Side-chain swaps in a nanobody against a ubiquitin-like domain

The target is a eukaryotic ubiquitin-like domain-containing protein.

Target sequence: MFPIFVKTLTGETLTIDVCADYDVEYIKEVIEEKLGIFVEQQRLIWAGREIFYGTICSQNIAKESTLHVIFRFRGGD

Starting nanobody, numbered sequentially along the chain: QVQLVESGGGLVQPGRSLRLSCAASGYTVSHHPTAWYRQAPGKQRELVASIRILGKTYYADSVKGRFTISRDNGKNTVYLQMNSLKPEDTAVYYCNVRNYDYWGQGTQVTVSS

The predicted pose of the binder on its target:
Amino acid sequence: MFPIFVKTLTGETLTIDVCADYDVEYIKEVIEEKLGIFVEQQRLIWAGREIFYGTICSQNIAKESTLHVIFRFRGGD
Amino acid sequence: QVQLVESGGGLVQPGRSLRLSCAASGYTVSHHPTAWYRQAPGKQRELVASIRILGKTYYADSVKGRFTISRDNGKNTVYLQMNSLKPEDTAVYYCNVRNYDYWGQGTQVTVSS
């Protein structure tokens, strides 16, 4: 396992330990566990674009990479 | 290559139980979210149950309290235990890795007197 970082727009940074063969959905599941924000409300940004599927490895997410997450809540478009 | 093979379906009387199996190859079931879907004739495919990587489960209202999703990492297999079966549960059941377009032939479950 190795650490990656996920930054929110509000400035919070989460450290998440991952394995190369984990589905990227794991990142969203950990974020829900830590912050209480549903997976369905999360947009995970890597290398300038939103990612939806694949593994840590297949997305070229290396040790200590920084991703961003954006939260979308209904009702406040 | 990812392959999912559903099995365990059959013809049963109402009130009986079946256990469906989804044997996976080419991926590790504990590293991906997995779901069971079903499709009855003339109806849309619907989500029945899902299990997340961290183990959280979801059930459709129509099956809550009767169905249980689980996995056995040693056998790389996801299960759907279906208790108190009703005629309305009659459908082809499919397992699927969430957000991936991998669908098998499914396994038929028929609940009839």

All structures and binding effects here come from computation, not experiment.

1. What does R98P+N99P do to the starting nanobody's CDR3, where Arg98 forms a salt bridge with target Glu25 and Asn99 grazes target Glu25, Phe52 and Tyr53? Prediction: binding is about unchanged, so the parent sequence stays. Pro98 has no lasting contact, Pro99 rests on target Tyr53, and binder Leu54 picks up target Glu33. The bridge may be dispensable, or the new packing may offset its loss.

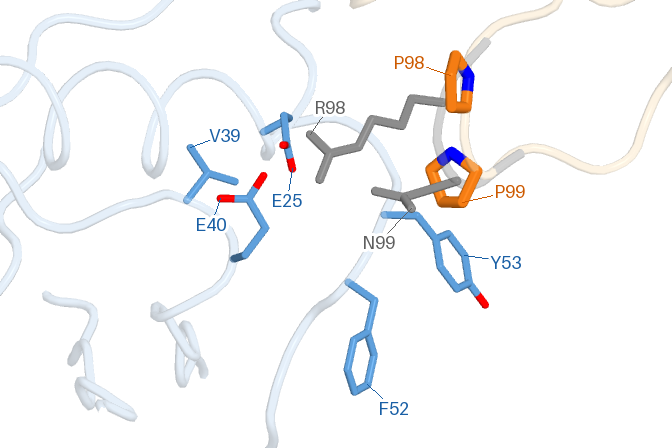
R98P+N99P near target Glu25, Phe52 and Tyr53, with old side chains gray, new ones orange and target residues blue. Dashes in these pictures mark polar contacts in a single prediction; the discussion ignores those that don't recur across predictions.

2. In CDR2, Arg52 lies against target Glu29 and forms salt bridges with target Glu32 and Glu40. How does R52L fare? Prediction: this variant is expected to be a weaker binder and is dropped. Leucine keeps only the Glu29 packing. A branched hydrocarbon may sit poorly among these acids, with no charge to compensate.

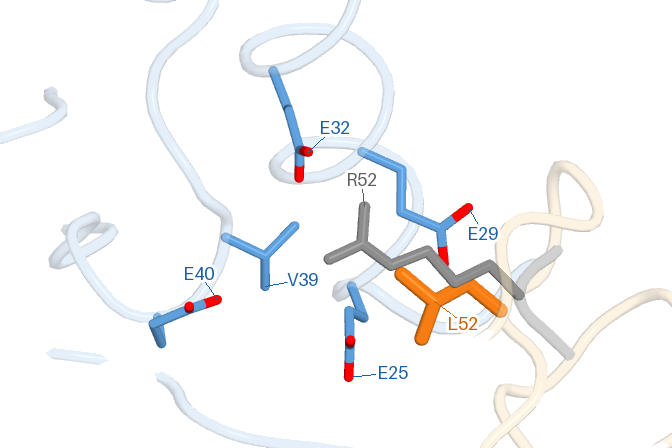
R52L beside target Glu29, Glu32 and Glu40.

3. What if R52G removes that same side chain, along with its packing and salt bridges? Prediction: binding is expected to stay level, and Arg52 remains. Glycine only brushes target Glu29, but binder Ile53 gains packing on target Asp23, and binder Asn99 hydrogen-bonds to target Glu25. Lost bridges alone therefore seem not to explain leucine's result. Glycine may permit an adjustment that leucine blocks.

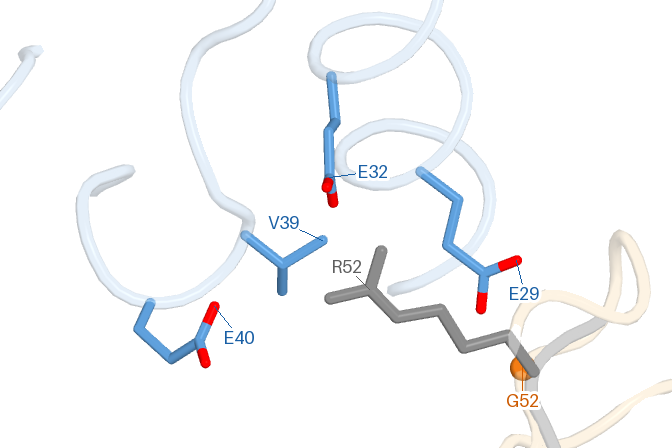
R52G with target Glu29, Glu32 and Glu40.

4. Binder Ile53 nestles against target Glu25, Tyr26 and Glu29, and its backbone hydrogen-bonds to Glu29. What follows from I53P? Prediction: the swap is predicted to impair binding and is discarded. Proline touches only Tyr26. Binder His32 trades its bond to target Asp23 for one to the Asp21 backbone, and binder Arg52 pairs with Glu25. Proline lacks a backbone NH and isoleucine's shape, and both differences probably matter.

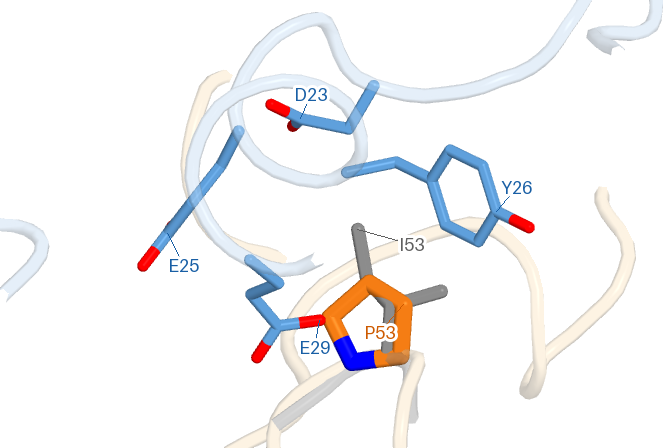
I53P facing target Glu25, Tyr26 and Glu29.

5. What happens when R98L alone replaces the arginine that pairs with target Glu25? Prediction: there is no clear gain or loss, and the parent sequence stands. Leucine finds no steady partner, which suggests that this salt bridge contributes little.

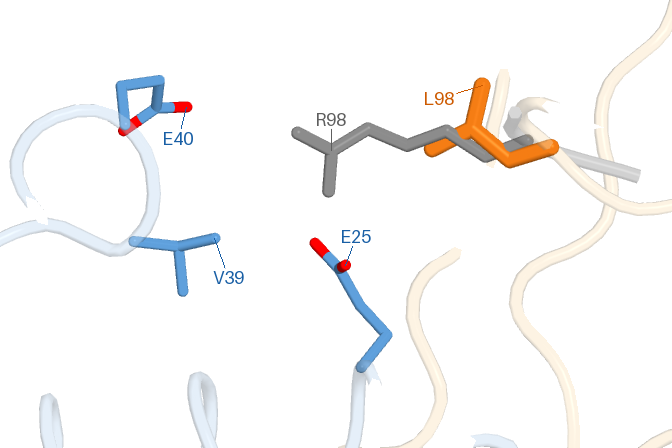
R98L near target Glu25, Val39 and Glu40.

6. In CDR1, His31 hydrogen-bonds to target Asp21, leans on target Tyr22 and shares a backbone-to-backbone bond with target Asp23. What does H31K change? Prediction: it is a comparable predicted binder, so His31 stays. Lysine keeps the Tyr22 and backbone contacts while packing and forming a salt bridge with Asp21. One polar partner for the aspartate seems to serve as well as the other.

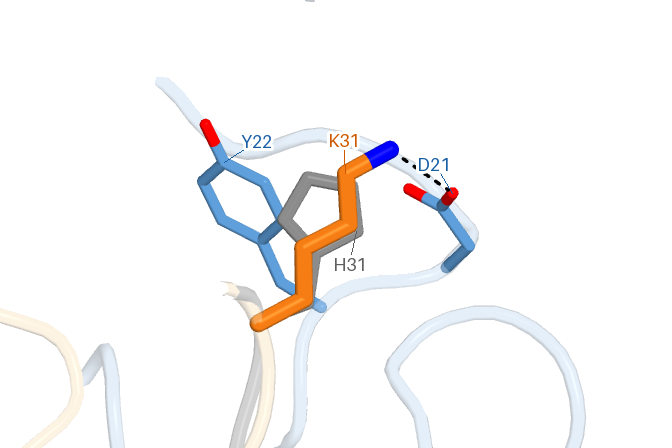
H31K next to target Asp21 and Tyr22.

7. Binder Pro33 rests on target Asp23 and Glu25, while binder Lys56 forms a salt bridge with target Glu32. How does P33G+K56Y compare? Prediction: the pair makes little difference and is not kept. Gly33 loses steady contact, and Tyr56 hydrogen-bonds to target Glu33. Binder Asn99 also bonds to Glu25, and binder Tyr100 packs against Asp23, so gains may balance losses.

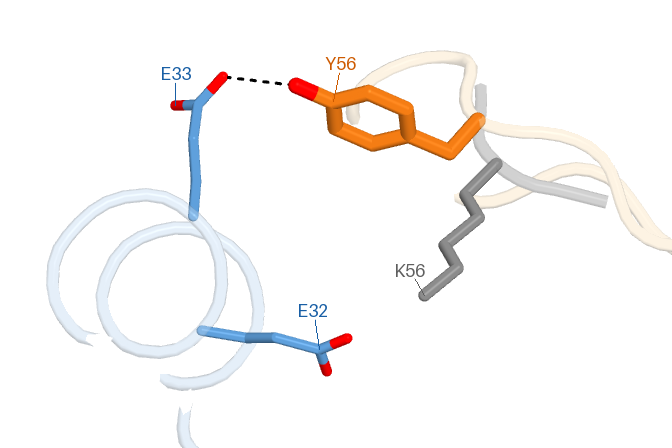
K56Y beside target Glu32 and Glu33.

8. Thr34, in CDR1, has no persistent contact with the target. Where does T34N lead? Prediction: this is a better predicted binder and becomes the parent sequence. Asparagine makes no steady contact either, so the contacts do not explain the result. An effect on the loop's shape is possible.

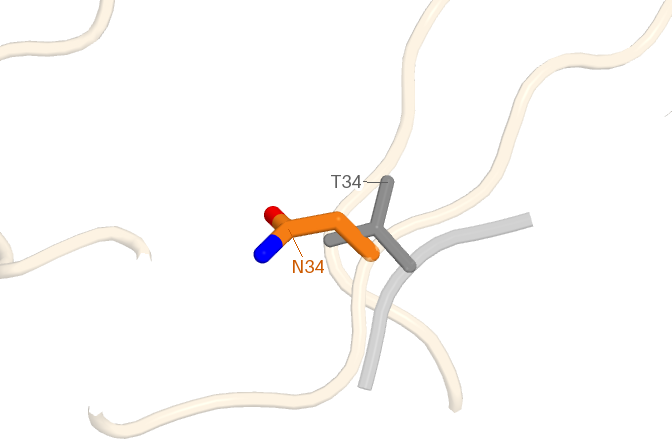
T34N, with no target residue close enough to draw.

9. With Asn34 in place, binder Arg98 only grazes target Asp23. What does R98L do in this setting? Prediction: binding again holds about steady, and the swap is left behind. Leucine has no lasting contact, while binder Arg52 regains a bridge to target Glu40. Position 98 appears peripheral.

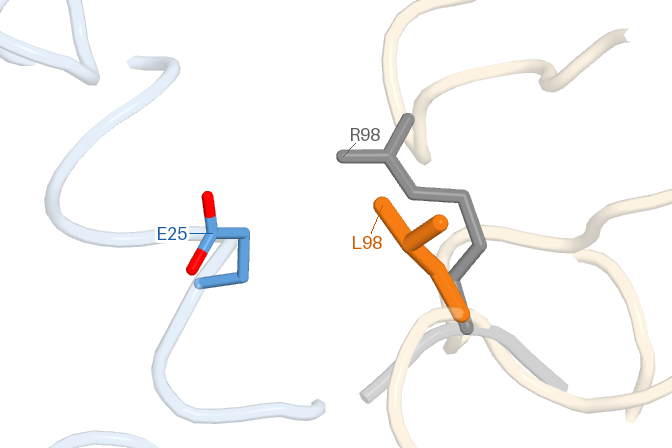
R98L with target Glu25.

10. Binder Arg52 now packs on target Glu29 and Val39 and pairs with Glu32. Binder Tyr100 lies against target Asp23 and Gly54, hydrogen-bonding to Asp23 and the Gly54 backbone. What comes of R52S+Y100V? Prediction: a large predicted loss rules this variant out. Ser52 hydrogen-bonds to Glu29, but Val100 has no stable contact. Valine's short reach and lack of a hydroxyl are plausible causes, though either swap could contribute.

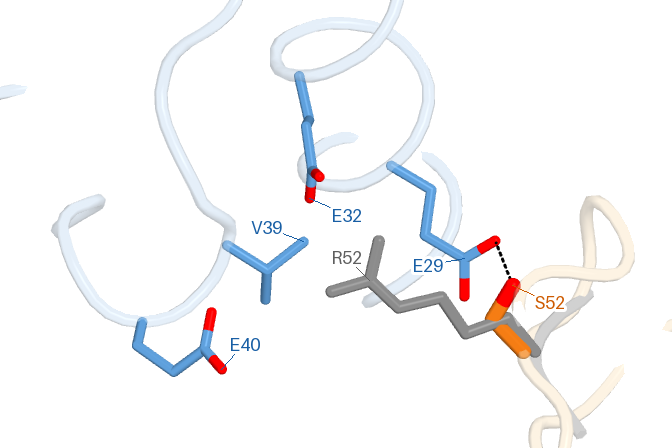
R52S among target Glu29, Glu32, Val39 and Glu40.

11. How does Y100K fare alone, putting a positive charge where the binder's tyrosine meets target Asp23 and Gly54? Prediction: it is expected to hurt, so Tyr100 stays. Despite the acidic surface, lysine settles on no partner. The site seems to prefer a rigid ring that packs while positioning a hydroxyl.

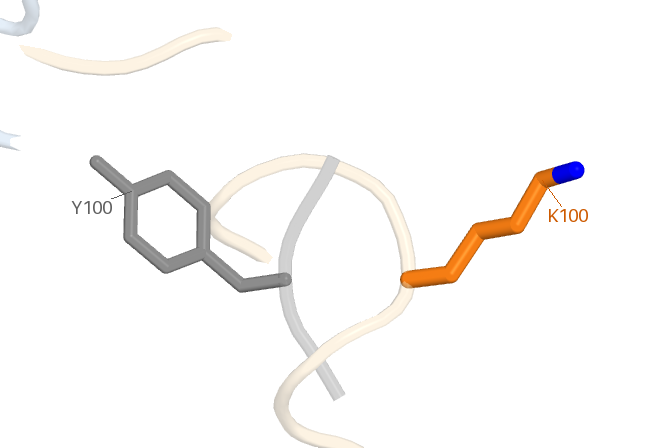
Y100K with the old binder laid onto the new pose and no target residue near enough to draw.

12. Binder His32 packs against target Asp23 and hydrogen-bonds to it and to the target's Asp21 backbone. Binder Tyr58 has no regular contact. What does H32F+Y58N bring? Prediction: this variant is expected to be a stronger binder, and both swaps enter the parent sequence. Phe32 gives up the hydrogen bonds but packs on target Asp23 and Thr55, Asn58 has no steady partner, and binder Ile53 regains packing on target Glu25. Broader packing may outweigh the lost bonds, but neither swap can be credited alone.

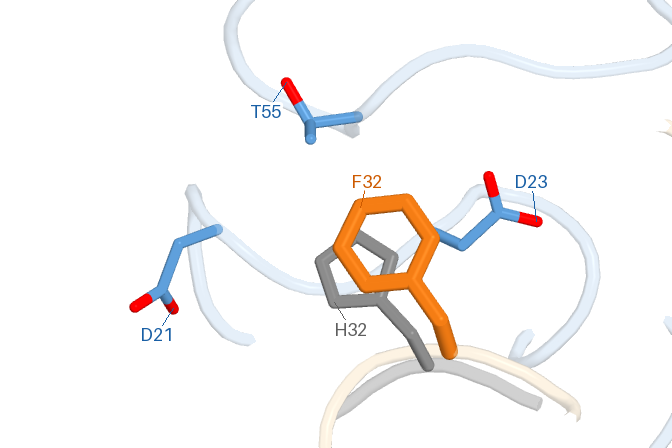
H32F near target Asp21, Asp23 and Thr55.

13. Binder Pro33 still touches target Asp23 and Glu25, and binder Ile53 holds target Glu25, Tyr26 and Glu29. What is the effect of P33R+I53N? Prediction: it is a much poorer predicted binder and is set aside. Arg33 forms a salt bridge with Glu25. Asn53 adds a hydrogen bond to Glu29 but leaves Glu25. Binder His31 loses packing on target Asp21, and binder Asn99 its bond to Glu25. The new polar links apparently cannot replace a close fit, though the blame cannot be divided.

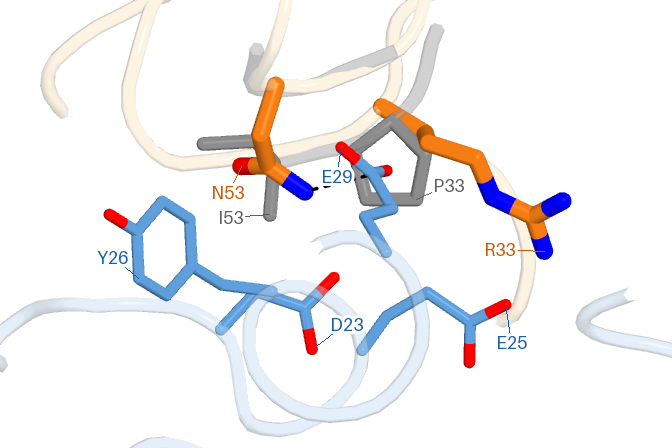
P33R+I53N facing target Asp23, Glu25, Tyr26 and Glu29.

14. Binder Leu54 covers target Tyr26, Glu29, Val30 and Glu33, with a backbone bond to Glu29, while binder Arg52 touches Glu29 and pairs with target Glu32. How does R52L+L54D turn out? Prediction: the pair is predicted to impair binding severely and is dropped. Leu52 retains only packing on Glu29, and Asp54 puts negative charge beside Glu29 and Glu33. Contacts shift elsewhere too, with binder Arg98 bridging to target Glu25 and Glu40 and binder His31 losing its bond to target Asp21. Repulsion and lost hydrophobic packing probably add to the cost seen earlier with R52L.

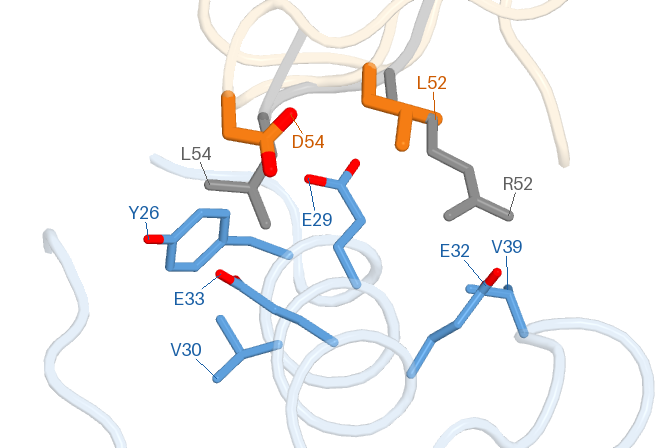
R52L+L54D along target Tyr26, Glu29, Val30, Glu32 and Glu33.

15. What does P33V do where the binder's proline rests on target Asp23 and Glu25? Prediction: it yields a predicted gain and joins the parent sequence. Valine only skims target Glu25 and Glu29, so direct contacts offer no explanation. It may let CDR1 settle into a more suitable shape.

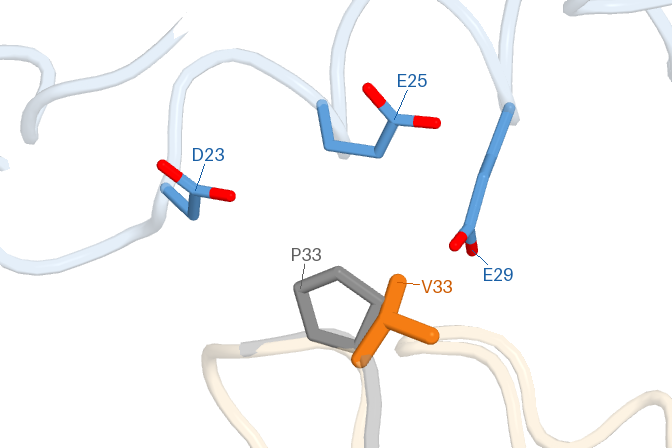
P33V near target Asp23, Glu25 and Glu29.

16. Binder Ile53 packs among target Glu25, Tyr26 and Glu29, its backbone bonded to Glu29. What about I53K? Prediction: the variant is expected to be a far weaker binder and is not adopted. No reliable binding arrangement emerges, so its contacts cannot be read. As with proline and asparagine, the result suggests that this spot needs isoleucine's hydrophobic shape, even between two glutamates.

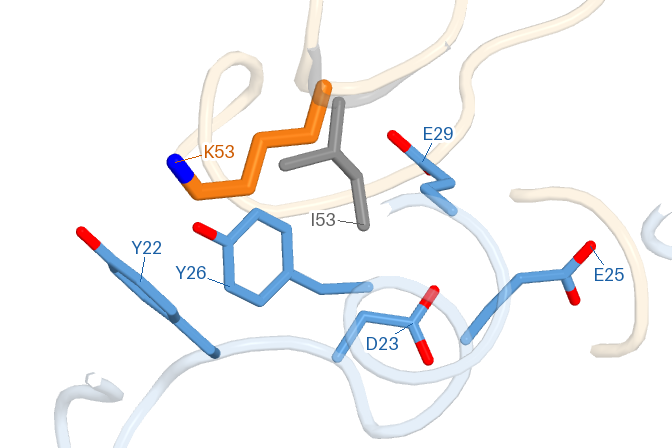
I53K with target Glu25, Tyr26 and Glu29.

The best design is variant 15, carrying H32F+P33V+T34N+Y58N. It is a much better predicted binder than the start, with a confidently modelled interface.

Final sequence: QVQLVESGGGLVQPGRSLRLSCAASGYTVSHFVNAWYRQAPGKQRELVASIRILGKTNYADSVKGRFTISRDNGKNTVYLQMNSLKPEDTAVYYCNVRNYDYWGQGTQVTVSS

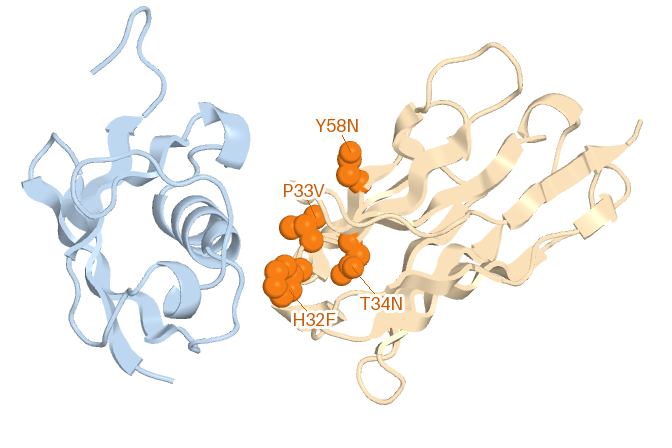
The final complex, with the target pale blue, the binder pale orange and side chains that differ from the start as orange spheres.

What does this target want from a binder? Although its surface is acidic, the predictions favor close packing over added positive charge. In CDR2, they favor hydrophobic Ile53 and Leu54 against the target helix bearing Tyr26, Glu29 and Val30, with both binder residues bonding to Glu29 through their backbones. In CDR3, they favor the ring and hydroxyl of Tyr100 beside target Asp23, Tyr53 and Gly54.

In CDR1, histidine or lysine at position 31 suits target Asp21, and Phe32, adopted together with Asn58, lies against target Asp23 and Thr55. Val33 and Asn34 are favored despite little direct contact. Binder Arg52 and Lys56 pair with target Glu32, but each can be replaced in some variant with little predicted change, as can Arg98.

The predictions argue against leucine at binder position 52, proline or lysine at 53, and lysine at 100. On the evidence of paired swaps only, they also discourage Arg33 with Asn53, Ser52 with Val100, and an acid at 54 facing the target's glutamates.